Nanobody variants against the N-terminal domain of bacteriophage lambda replication protein O

Target, a lambda replication protein O N-terminal domain-containing protein: MAYTKIENKILDKILTSNFTKRQLKILLFIIRFSYGLGRKYAVLKKRDFYFTGILPYYVEEELKKLILRGVIKWNPKLGISWINRNLKEWVDKGQKVDLFKG

Starting binder, a nanobody (VHH): QLQLVETGGGLVKPGGSLRLSCVVSGFTSGDYSDAWVRQAPGKELEWVSDISSENGKTYYADSVKGRFTISTDNAKNTLYLQMSSLKPEDTAVYYCARLVLAGDDVDVYWGQGTQVTVSS

Predicted structure:
């Protein structure tokens, strides 16, 4: 019986944050292919997210939003992504402007 | 200063074998993963394999599973990729990389690459 271990603090932050269905699927996919493989990062190309049933155009849009909100980080050259474990950096609905102040 | 140098590339016939080496010089504090990444002509980078310094856990791309083996020799500070049953589609420049897990970020150090050509 296989499991994916995720810290309760991350799970609680996801539960109390406002995400679209597509964003939640993307988060779960990254978790499954990072923590679910015993790694701190996921090696996923944009095409791999098509297994979620999200149309390609929407995958790119939702990834950009999650990166901008500080929820996930991404290294484009390597195609790796990971959940940002510094939960205080997570911005709800464009609060990034407040982060720039300070 | 962390430096990575790949060796072991070359020309090999289909079905053949090669072992790539990556010698790491310099010190890494904390956890890291070592990876092999390749780029075929006109193609995007492809993640081939990685191995964790923390737990030794390995990952392989589906395209190489059962044919490639990643390993390390910590005494020599060297990363290896044993490649067997080579196919023309394995032709690429192979890079080693060290992914240093610095707090919330991943810092990546690259080698220069070594050419592997699989052809009749």
């Amino acid at each position: 019986m296989a499991y994916t271990k995720i810290e309760n603090k991350i799970l609680d932050k996801i539960l109390t944050s406002n995400f679209t269905k597509r964003q939640l699927k993307i988060l779960l996919f990254i978790i499954r292919f990072s923590y679910g493989l015993g790694r701190k990062y996921a090696v996923l190309k944009k095409r791999d997210f098509y297994f979620t049933g999200i149309l390609p155009y929407y995958v790119e849009e939702e990834l950009k939003k999650l990166i901008l909100r500080g929820v996930i980080k991404w290294n484009p050259k390597l195609g790796i992504s990971w959940i940002n474990r510094n939960l205080k950096e997570w911005v709800d609905k464009g609060q990034k402007v407040d982060l720039f102040k300070g | 200063q962390l430096q990575l140098v790949e060796t072991g590339g070359g020309l090999v016939k289909p079905g053949g074998s090669l072992r790539l080496s990556c010698v790491v010089s310099g010190f890494t504090s904390g956890d890291y993963s070592d990876a092999w990444v390749r780029q075929a002509p006109g193609k995007e980078l492809e993640w081939v394999s990685d191995i964790s310094s923390e737990n030794g856990k390995t990952y392989y791309a589906d395209s190489v599973k059962g044919r490639f083996t990643i390993s390390t020799d910590n005494a020599k500070n060297t990363l290896y990729l044993q490649m067997s049953s080579l196919k023309p589609e394995d032709t690429a420049v192979y890079y080693c990389a060290r992914l240093v897990l610095a707090g919330d970020d991943v810092d990546v150090y690259w080698g220069q690459g070594t050419q592997v050509t699989v052809s009749s």

Nothing here was measured: the structures, and every effect on binding, came from computer predictions of the complex. Residues are numbered sequentially along each chain, with no antibody scheme, and belong to the binder unless marked as the target's.

The site on the target combined strand residues V43, K73, I80 and W82 with the stretch from L37 to Y41, loop residues K77 and L78, and a loop running from N84 to N86, near the helix residue E89.

In the starting design, framework W47 lay against target Y41, V43, L78 and I80. Framework L45 and W110 met target K77, and W110 also touched target L78. In CDR1, D31 formed a salt bridge with target K40, and S33 hydrogen-bonded to target Y41. In CDR2, D50 paired with target R39 and hydrogen-bonded to target Y41, while Y59 rested on target L37 and R39. CDR3 placed L99, V106 and V108 on the hydrophobic surface formed by target Y41, L78, I80 and W82. Its D104 contacted target W82 and N86 and lay near target E89, and D105 formed a salt bridge with target K73.

1. D105P, in CDR3, ranked about the same as the starting design. The aspartate had formed a salt bridge with target K73, whereas proline found no lasting contact. The backbone hydrogen bond from D104 to target W82 also disappeared, as did the contact of W110 with target K77. The contacts did not explain why these losses cost so little, but the salt bridge appeared dispensable in this setting. The starting design was retained.

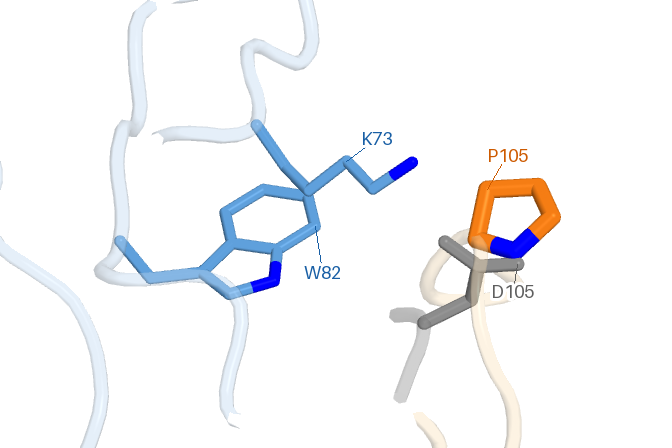
D105P is shown with target K73 and W82, with the old side chain in gray, the new one in orange and the target's residues in blue. Here and below, any dashes link polar atoms that lie close in one sampled model; the discussion ignores those that don't recur across predictions.

2. D104S, in CDR3, was predicted to be helpful. The aspartate had hydrogen-bonded to target N86, but it also held a negative charge close to target E89. Serine kept the backbone hydrogen bond to target W82 and settled against target R85 and N86. Elsewhere, D105 gained packing against target K73 and L99 lost touch with target L78. Relief of the charge repulsion probably outweighed the lost hydrogen bond to target N86. D104S was carried forward.

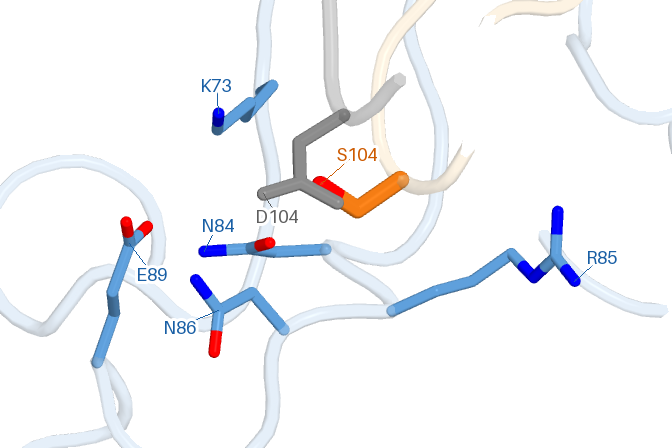
D104S is shown with target K73, N84, R85, N86 and E89.

3. L101F+D105P ranked worse than the best design so far. Of these CDR3 residues, L101 had only grazed target K40 and Y41, while D105 had lain against target K73 and paired with its charge. The variant could not be placed reliably on the target, so there were no new contacts to interpret. The earlier tolerance of proline cast some suspicion on the bulky phenylalanine, but that result predated D104S, and neither mutation could be blamed alone. Both were dropped.

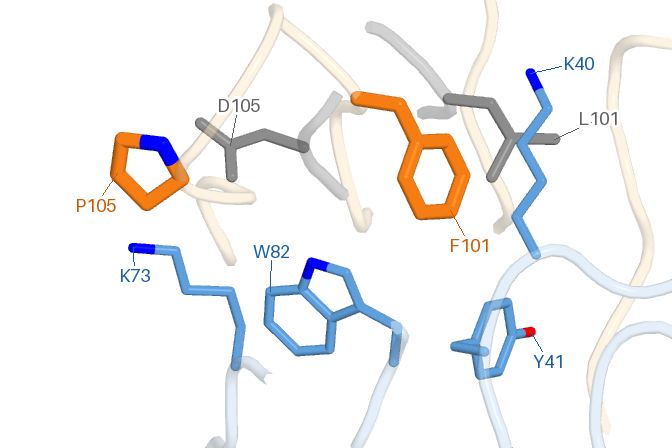
L101F+D105P is shown with target K40, Y41, K73 and W82.

4. V106I, in CDR3, was expected to enhance affinity. In the best design so far, valine had rested on target W82. Isoleucine kept that contact and reached target Y41 as well, and K57 gained a hydrogen bond to the backbone of target L37. The extra carbon plausibly let the side chain fill more of the space between the aromatic rings while keeping its β-branched shape. V106I joined D104S in the best design so far.

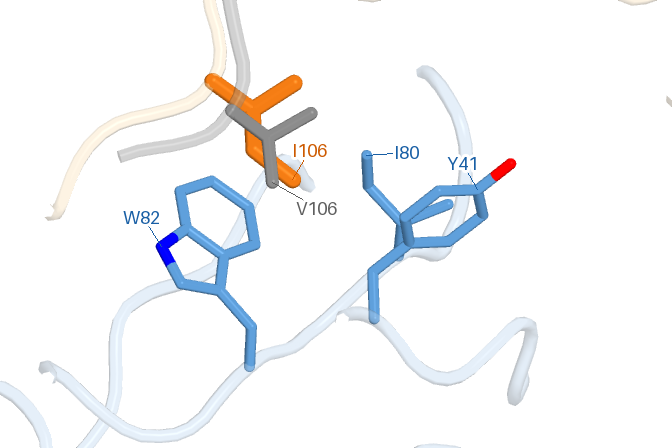
V106I is shown with target Y41, I80 and W82.

5. L99F+D105L, both in CDR3, was computed to be strongly unfavorable. L99 had leaned on target Y41, but phenylalanine met target I80 instead. Leucine at 105 gave up the salt bridge and packing with target K73 and only brushed target W82. Farther away, S33 lost its hydrogen bond to target Y41, K57 its bond to the backbone of target L37, and L45 its contact with target K77. Such scattered losses suggested that the binder had shifted, though the cause could not be assigned to either mutation. Neither was kept.

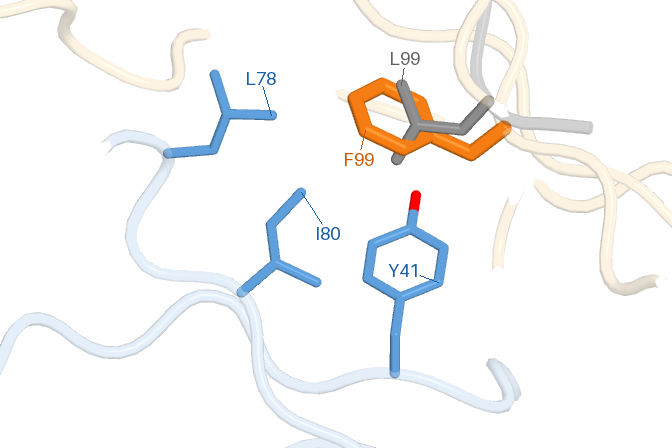
L99F is shown with target Y41, L78 and I80.

6. Y59S, in CDR2, was predicted to be harmless. Tyrosine had covered target L37 and R39 and hydrogen-bonded to the backbone of target L37 and G38, whereas serine hardly reached the target. K57 lost its bond to target L37 and D105 its packing against target K73, while N55 gained a hydrogen bond to the backbone of target G38. That new bond may have compensated, or the tyrosine may have contributed less than its contacts implied. With no gain, Y59 stayed.

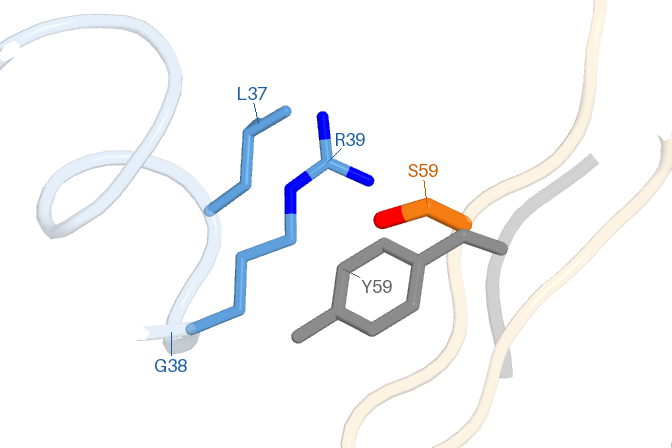
Y59S is shown with target L37, G38 and R39.

7. S33I, in CDR1, ranked far worse. Serine had sat against target Y41 and hydrogen-bonded to it. With isoleucine, the prediction gave no trustworthy arrangement of the complex. A reasonable inference was that a larger, branched side chain did not fit so close to target Y41, a residue that several parts of the binder converged on. The mutation was discarded.

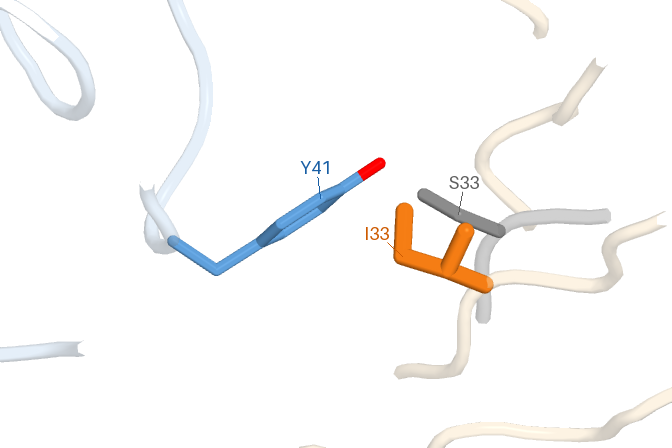
S33I is shown with target Y41.

8. Y59I+S104R was expected to reduce affinity. In CDR2, isoleucine still lay against target L37 and R39 but could not make the tyrosine's hydrogen bonds to the target backbone. In CDR3, arginine formed a salt bridge with target E89, replacing the serine's backbone hydrogen bond to target W82, its hydrogen bond to target N84 and its contact with target N86. L101 gained contact with target Y41, and D105 lost its packing against target K73. The new charge pair evidently did not offset the combined losses, although each mutation's share was unknown. The pair was rejected.

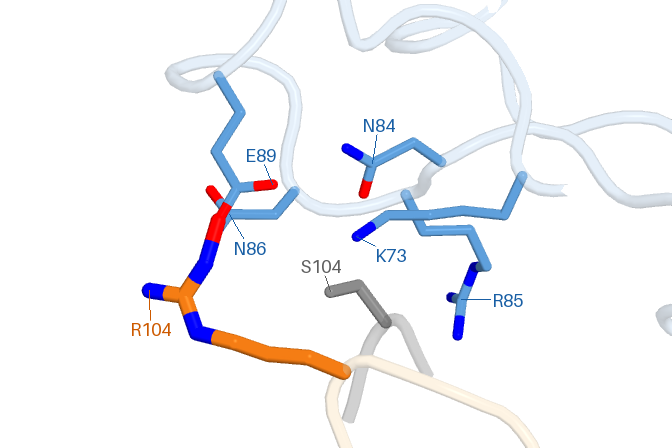
S104R is shown with target K73, N84, R85, N86 and E89.

9. K57Y, in CDR2, was computed to be neutral. Lysine had hydrogen-bonded to the backbone of target L37, and tyrosine instead rested on target G38. Y59 lost its own bond to target L37, while new hydrogen bonds linked N55 to the backbone of target G38 and S104 to target K73. The exchanges seemed to cancel out, and the best design so far was unchanged.

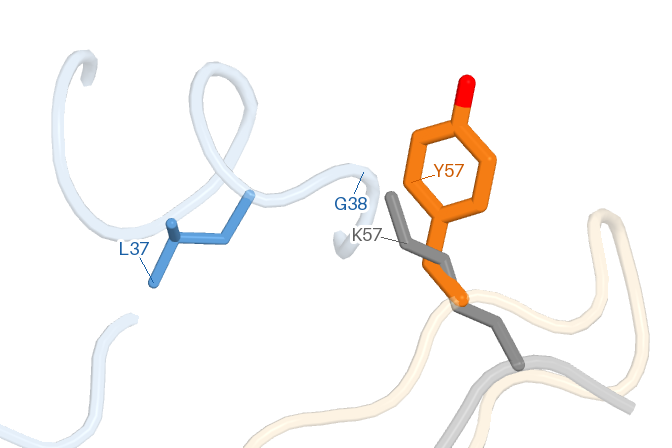
K57Y is shown with target L37 and G38.

10. S104N+I106V, both in CDR3, was predicted to be harmful. Asparagine lay against target R85 and N86 but lacked the serine's backbone hydrogen bond to target W82 and its hydrogen bond to target N84. Valine held on to target W82 and no longer reached target Y41. Because I106V undid the gain of trial 4, it probably accounted for at least part of the decline, while the asparagine's own effect remained uncertain. S104 and I106 were retained.

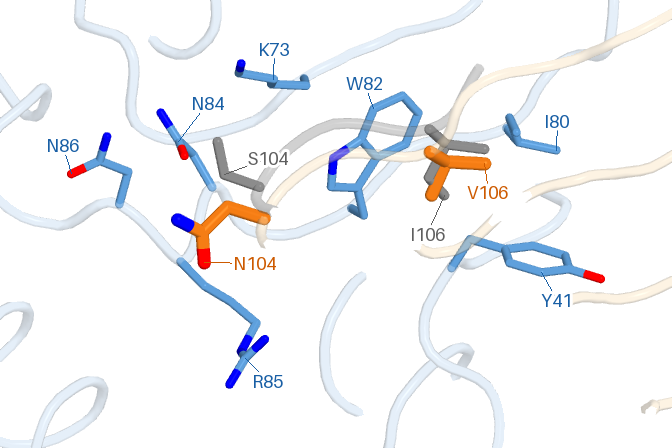
S104N+I106V is shown with target Y41, W82, N84, R85 and N86 among the surrounding residues.

11. A102S, in CDR3, ranked level with the best design so far. Neither alanine nor serine made a persistent contact with the target, so the added hydroxyl apparently had no partner there. A salt bridge between D31 and target K40 appeared without improving the ranking. The mutation was not carried forward.

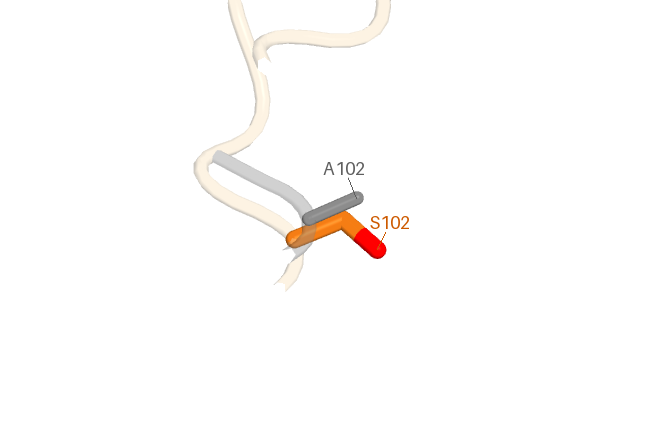
A102S is shown alone, with no target residue near enough to be drawn.

12. D105F, in CDR3, was computed to be unfavorable. The aspartate's salt bridge and packing with target K73 gave way to a ring that only skimmed target K73 and W82. S104 lost contact with target N86 and K57 its bond to target L37, while N55 gained a bond to the backbone of target G38. Proline had removed the same salt bridge without penalty in trial 1, so the lost charge was unlikely to be the whole explanation. A large hydrophobic group with little to bury itself against may have disturbed the loop. D105 stayed.

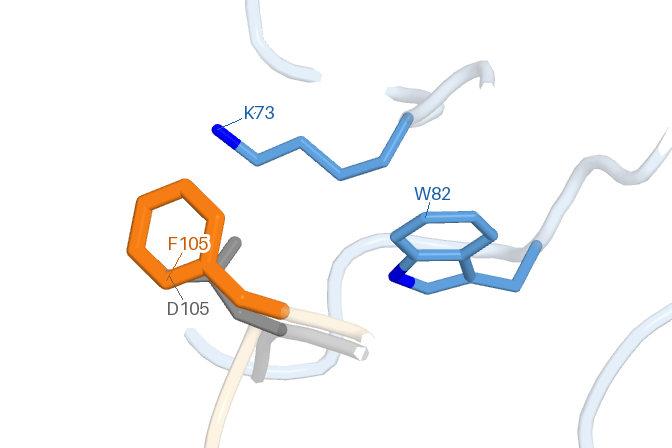
D105F is shown with target K73 and W82.

13. With S33T, in CDR1, the design ranked worse. Threonine remained against target Y41 but, despite having a hydroxyl, did not reproduce the serine's hydrogen bond. Together with the larger penalty for isoleucine, this suggested a tight space in which even an added methyl group was awkward. Threonine was not adopted.

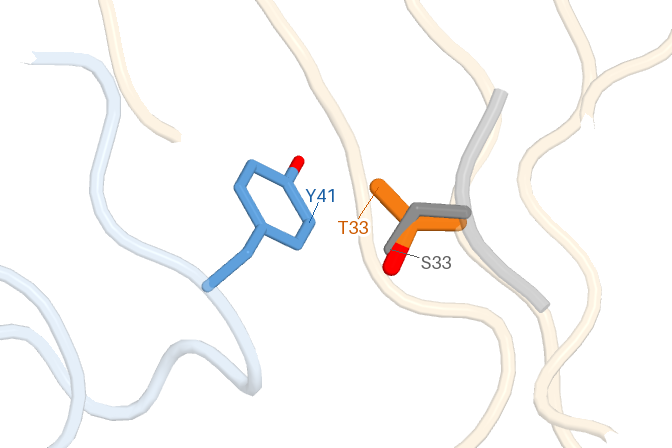
S33T is shown with target Y41.

14. S33G+G103E ranked better than the best design so far. In CDR1, glycine gave up the hydrogen bond to target Y41 and scarcely touched that ring. In CDR3, G103 had made no stable contact, whereas glutamate lay along target R85 and N86 and formed backbone-to-backbone hydrogen bonds with them. L101 gained contact with target Y41 and N55 a bond to the backbone of target G38. K57 lost its bond to target L37, and S104 and D105 lost their packing against target N86 and K73, respectively. Replacing the flexible G103 may have steadied CDR3 against the target loop, but this trial alone could not separate the two mutations. Both were carried forward.

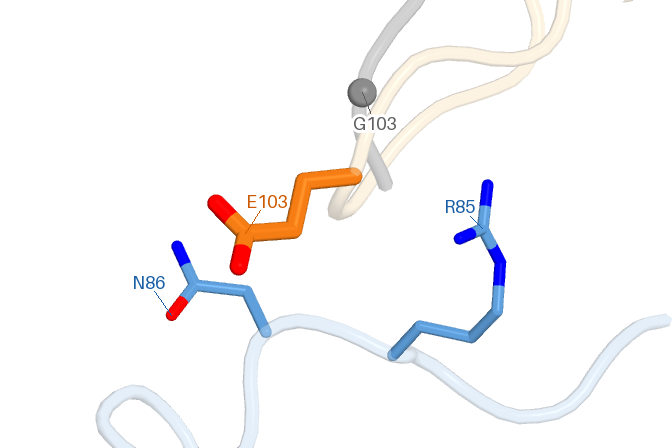
G103E is shown with target R85 and N86.

15. E103G, a reversion in CDR3 that left G33 in place, was expected to reduce affinity. The backbone hydrogen bonds and packing with target R85 and N86 dwindled to a faint touch on target R85, and L101 lost contact with target Y41. S104 gained a hydrogen bond to target K73 and contact with target N86, which did not make up the difference. This variant isolated position 103 and showed that glutamate contributed to the predicted gain in trial 14. Whether S33G helped or was merely tolerated remained open. E103 was kept.

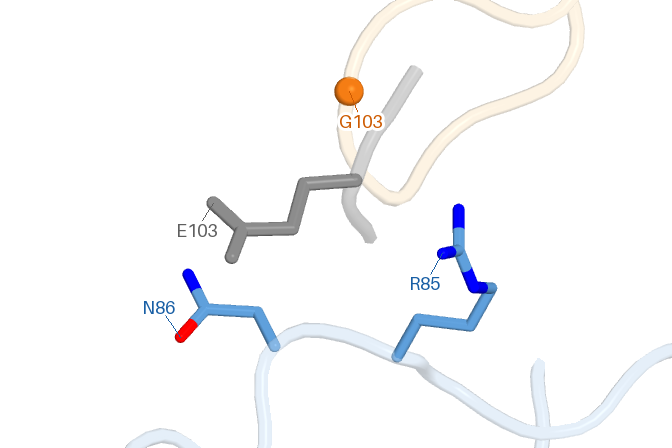
E103G is shown with target R85 and N86.

16. I106M, in CDR3, was predicted to be harmful. Methionine retained the isoleucine's contacts with target Y41 and W82 and added target I80, and D31 gained a salt bridge with target K40. However, framework W47 came away from target Y41 and L78, and Y59 lost its bond to the backbone of target G38. The longer, more flexible side chain may have gained its reach at the expense of W47, which shared the same hydrophobic surface. Isoleucine remained.

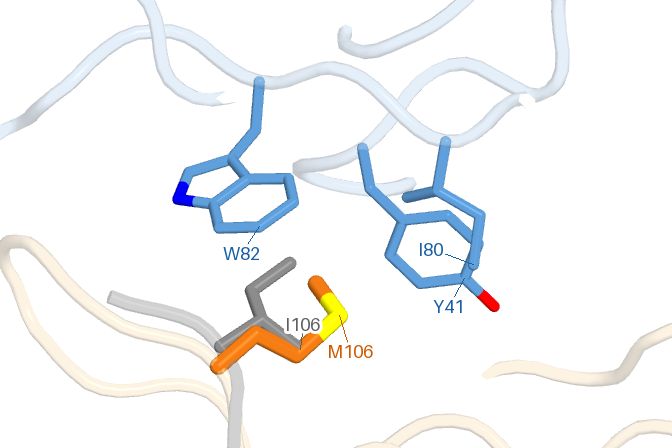
I106M is shown with target Y41, I80 and W82.

17. A102S+E103G, both in CDR3, was computed to be unfavorable. In the best design so far, A102 had made a backbone hydrogen bond to target R85, and E103 had paired with the backbone of target R85 and N86. Serine made no lasting contact, and glycine only grazed target R85. L101 moved from target Y41 to target K40, and the hydrogen bonds from D50 to target Y41 and from Y59 to target G38 were lost. E103G alone had already ranked worse, so the result did not require any harm from A102S. Neither was kept.

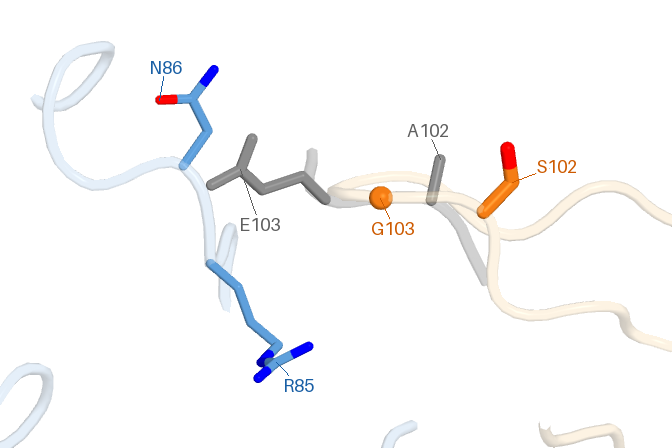
A102S+E103G is shown with target R85 and N86.

18. S104N+I106V, now made in the design carrying G33 and E103, ranked far worse. S104 had supplied a backbone hydrogen bond to target W82, and I106 had spanned target Y41 and W82. No dependable placement of the variant emerged, so contacts could not explain why the penalty exceeded that in trial 10. Possibly a CDR3 held against the target at position 103 had less freedom to absorb changes next to it. The pair was discarded.

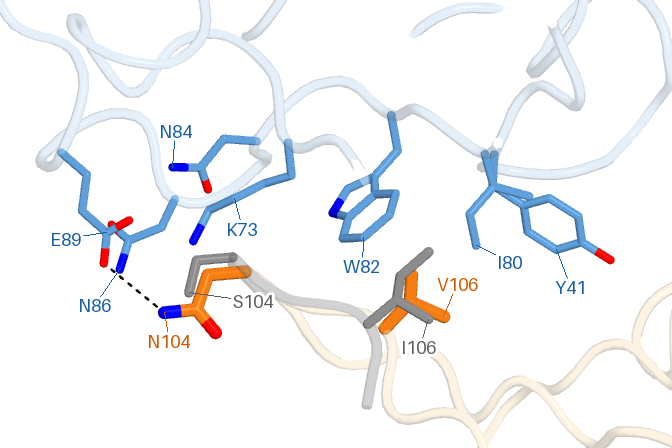
S104N+I106V is shown with target Y41, K73, I80, W82, N84, N86 and E89.

19. Y59D, in CDR2, was expected to leave affinity about unchanged. Aspartate lost the tyrosine's contact with target L37 and its hydrogen bonds to the backbone of target L37 and G38. It stayed against target R39 and formed a salt bridge with it, while L101 gained contact with target K40. The charge suited the neighboring arginine, but since serine had also been tolerated, the simpler inference was that this position was permissive. Y59 was retained.

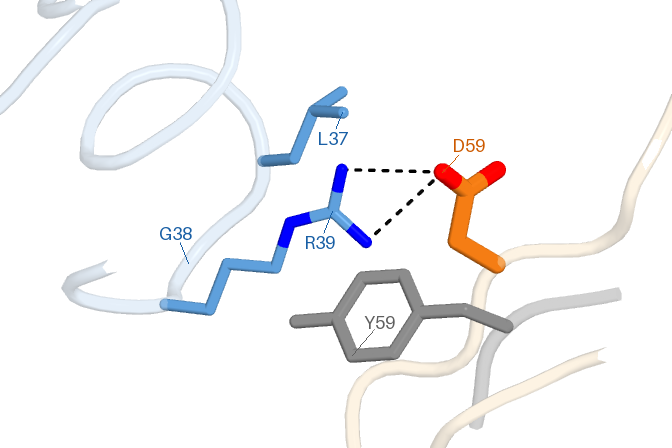
Y59D is shown with target L37, G38 and R39.

The best design overall came from trial 14 and carried S33G+G103E+D104S+V106I: QLQLVETGGGLVKPGGSLRLSCVVSGFTSGDYGDAWVRQAPGKELEWVSDISSENGKTYYADSVKGRFTISTDNAKNTLYLQMSSLKPEDTAVYYCARLVLAESDIDVYWGQGTQVTVSS

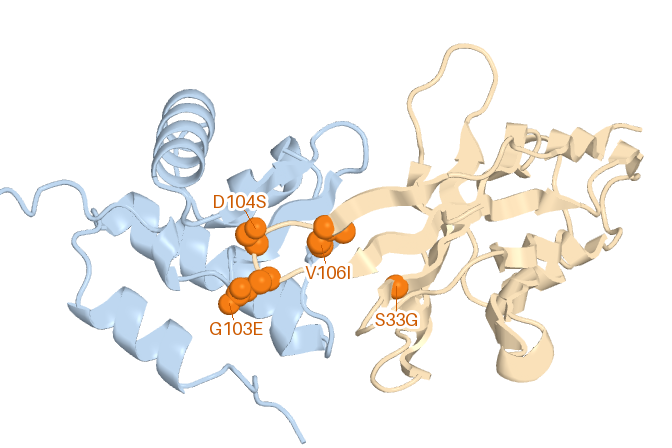
The whole final complex is shown with the target in pale blue, the binder in pale orange and the side chains that differ from the start as orange spheres.

This design ranked far better than the start, and its interface was predicted with moderate confidence. The predictions favored a hydrophobic center on target Y41, V43, L78, I80 and W82, covered by framework W47 and W110 and by L99, L101, I106 and V108 of CDR3. At 106, isoleucine was preferred to both the shorter valine and the longer methionine. Around this center, D50, E54 and D105 paired with target R39, K40 and K73, respectively, although the first two were never varied and the third could be replaced by proline in the starting design.

The predictions also favored a CDR3 whose backbone, from 102 to 104, hydrogen-bonded to target W82, R85 and N86. That meant glutamate over glycine at 103, apparently for packing and backbone pairing, and a small, uncharged serine at 104, near target E89. Position 33 was best kept as small as serine or glycine, while 57 and 59 accepted quite different side chains without gain. The features to avoid were a branched residue at 33, a negative charge at 104, glycine at 103 and a bulky hydrophobic residue at 105. Phenylalanine at 99 or 101 and asparagine or arginine at 104 appeared only in pairs that ranked worse, so the predictions against them were less certain.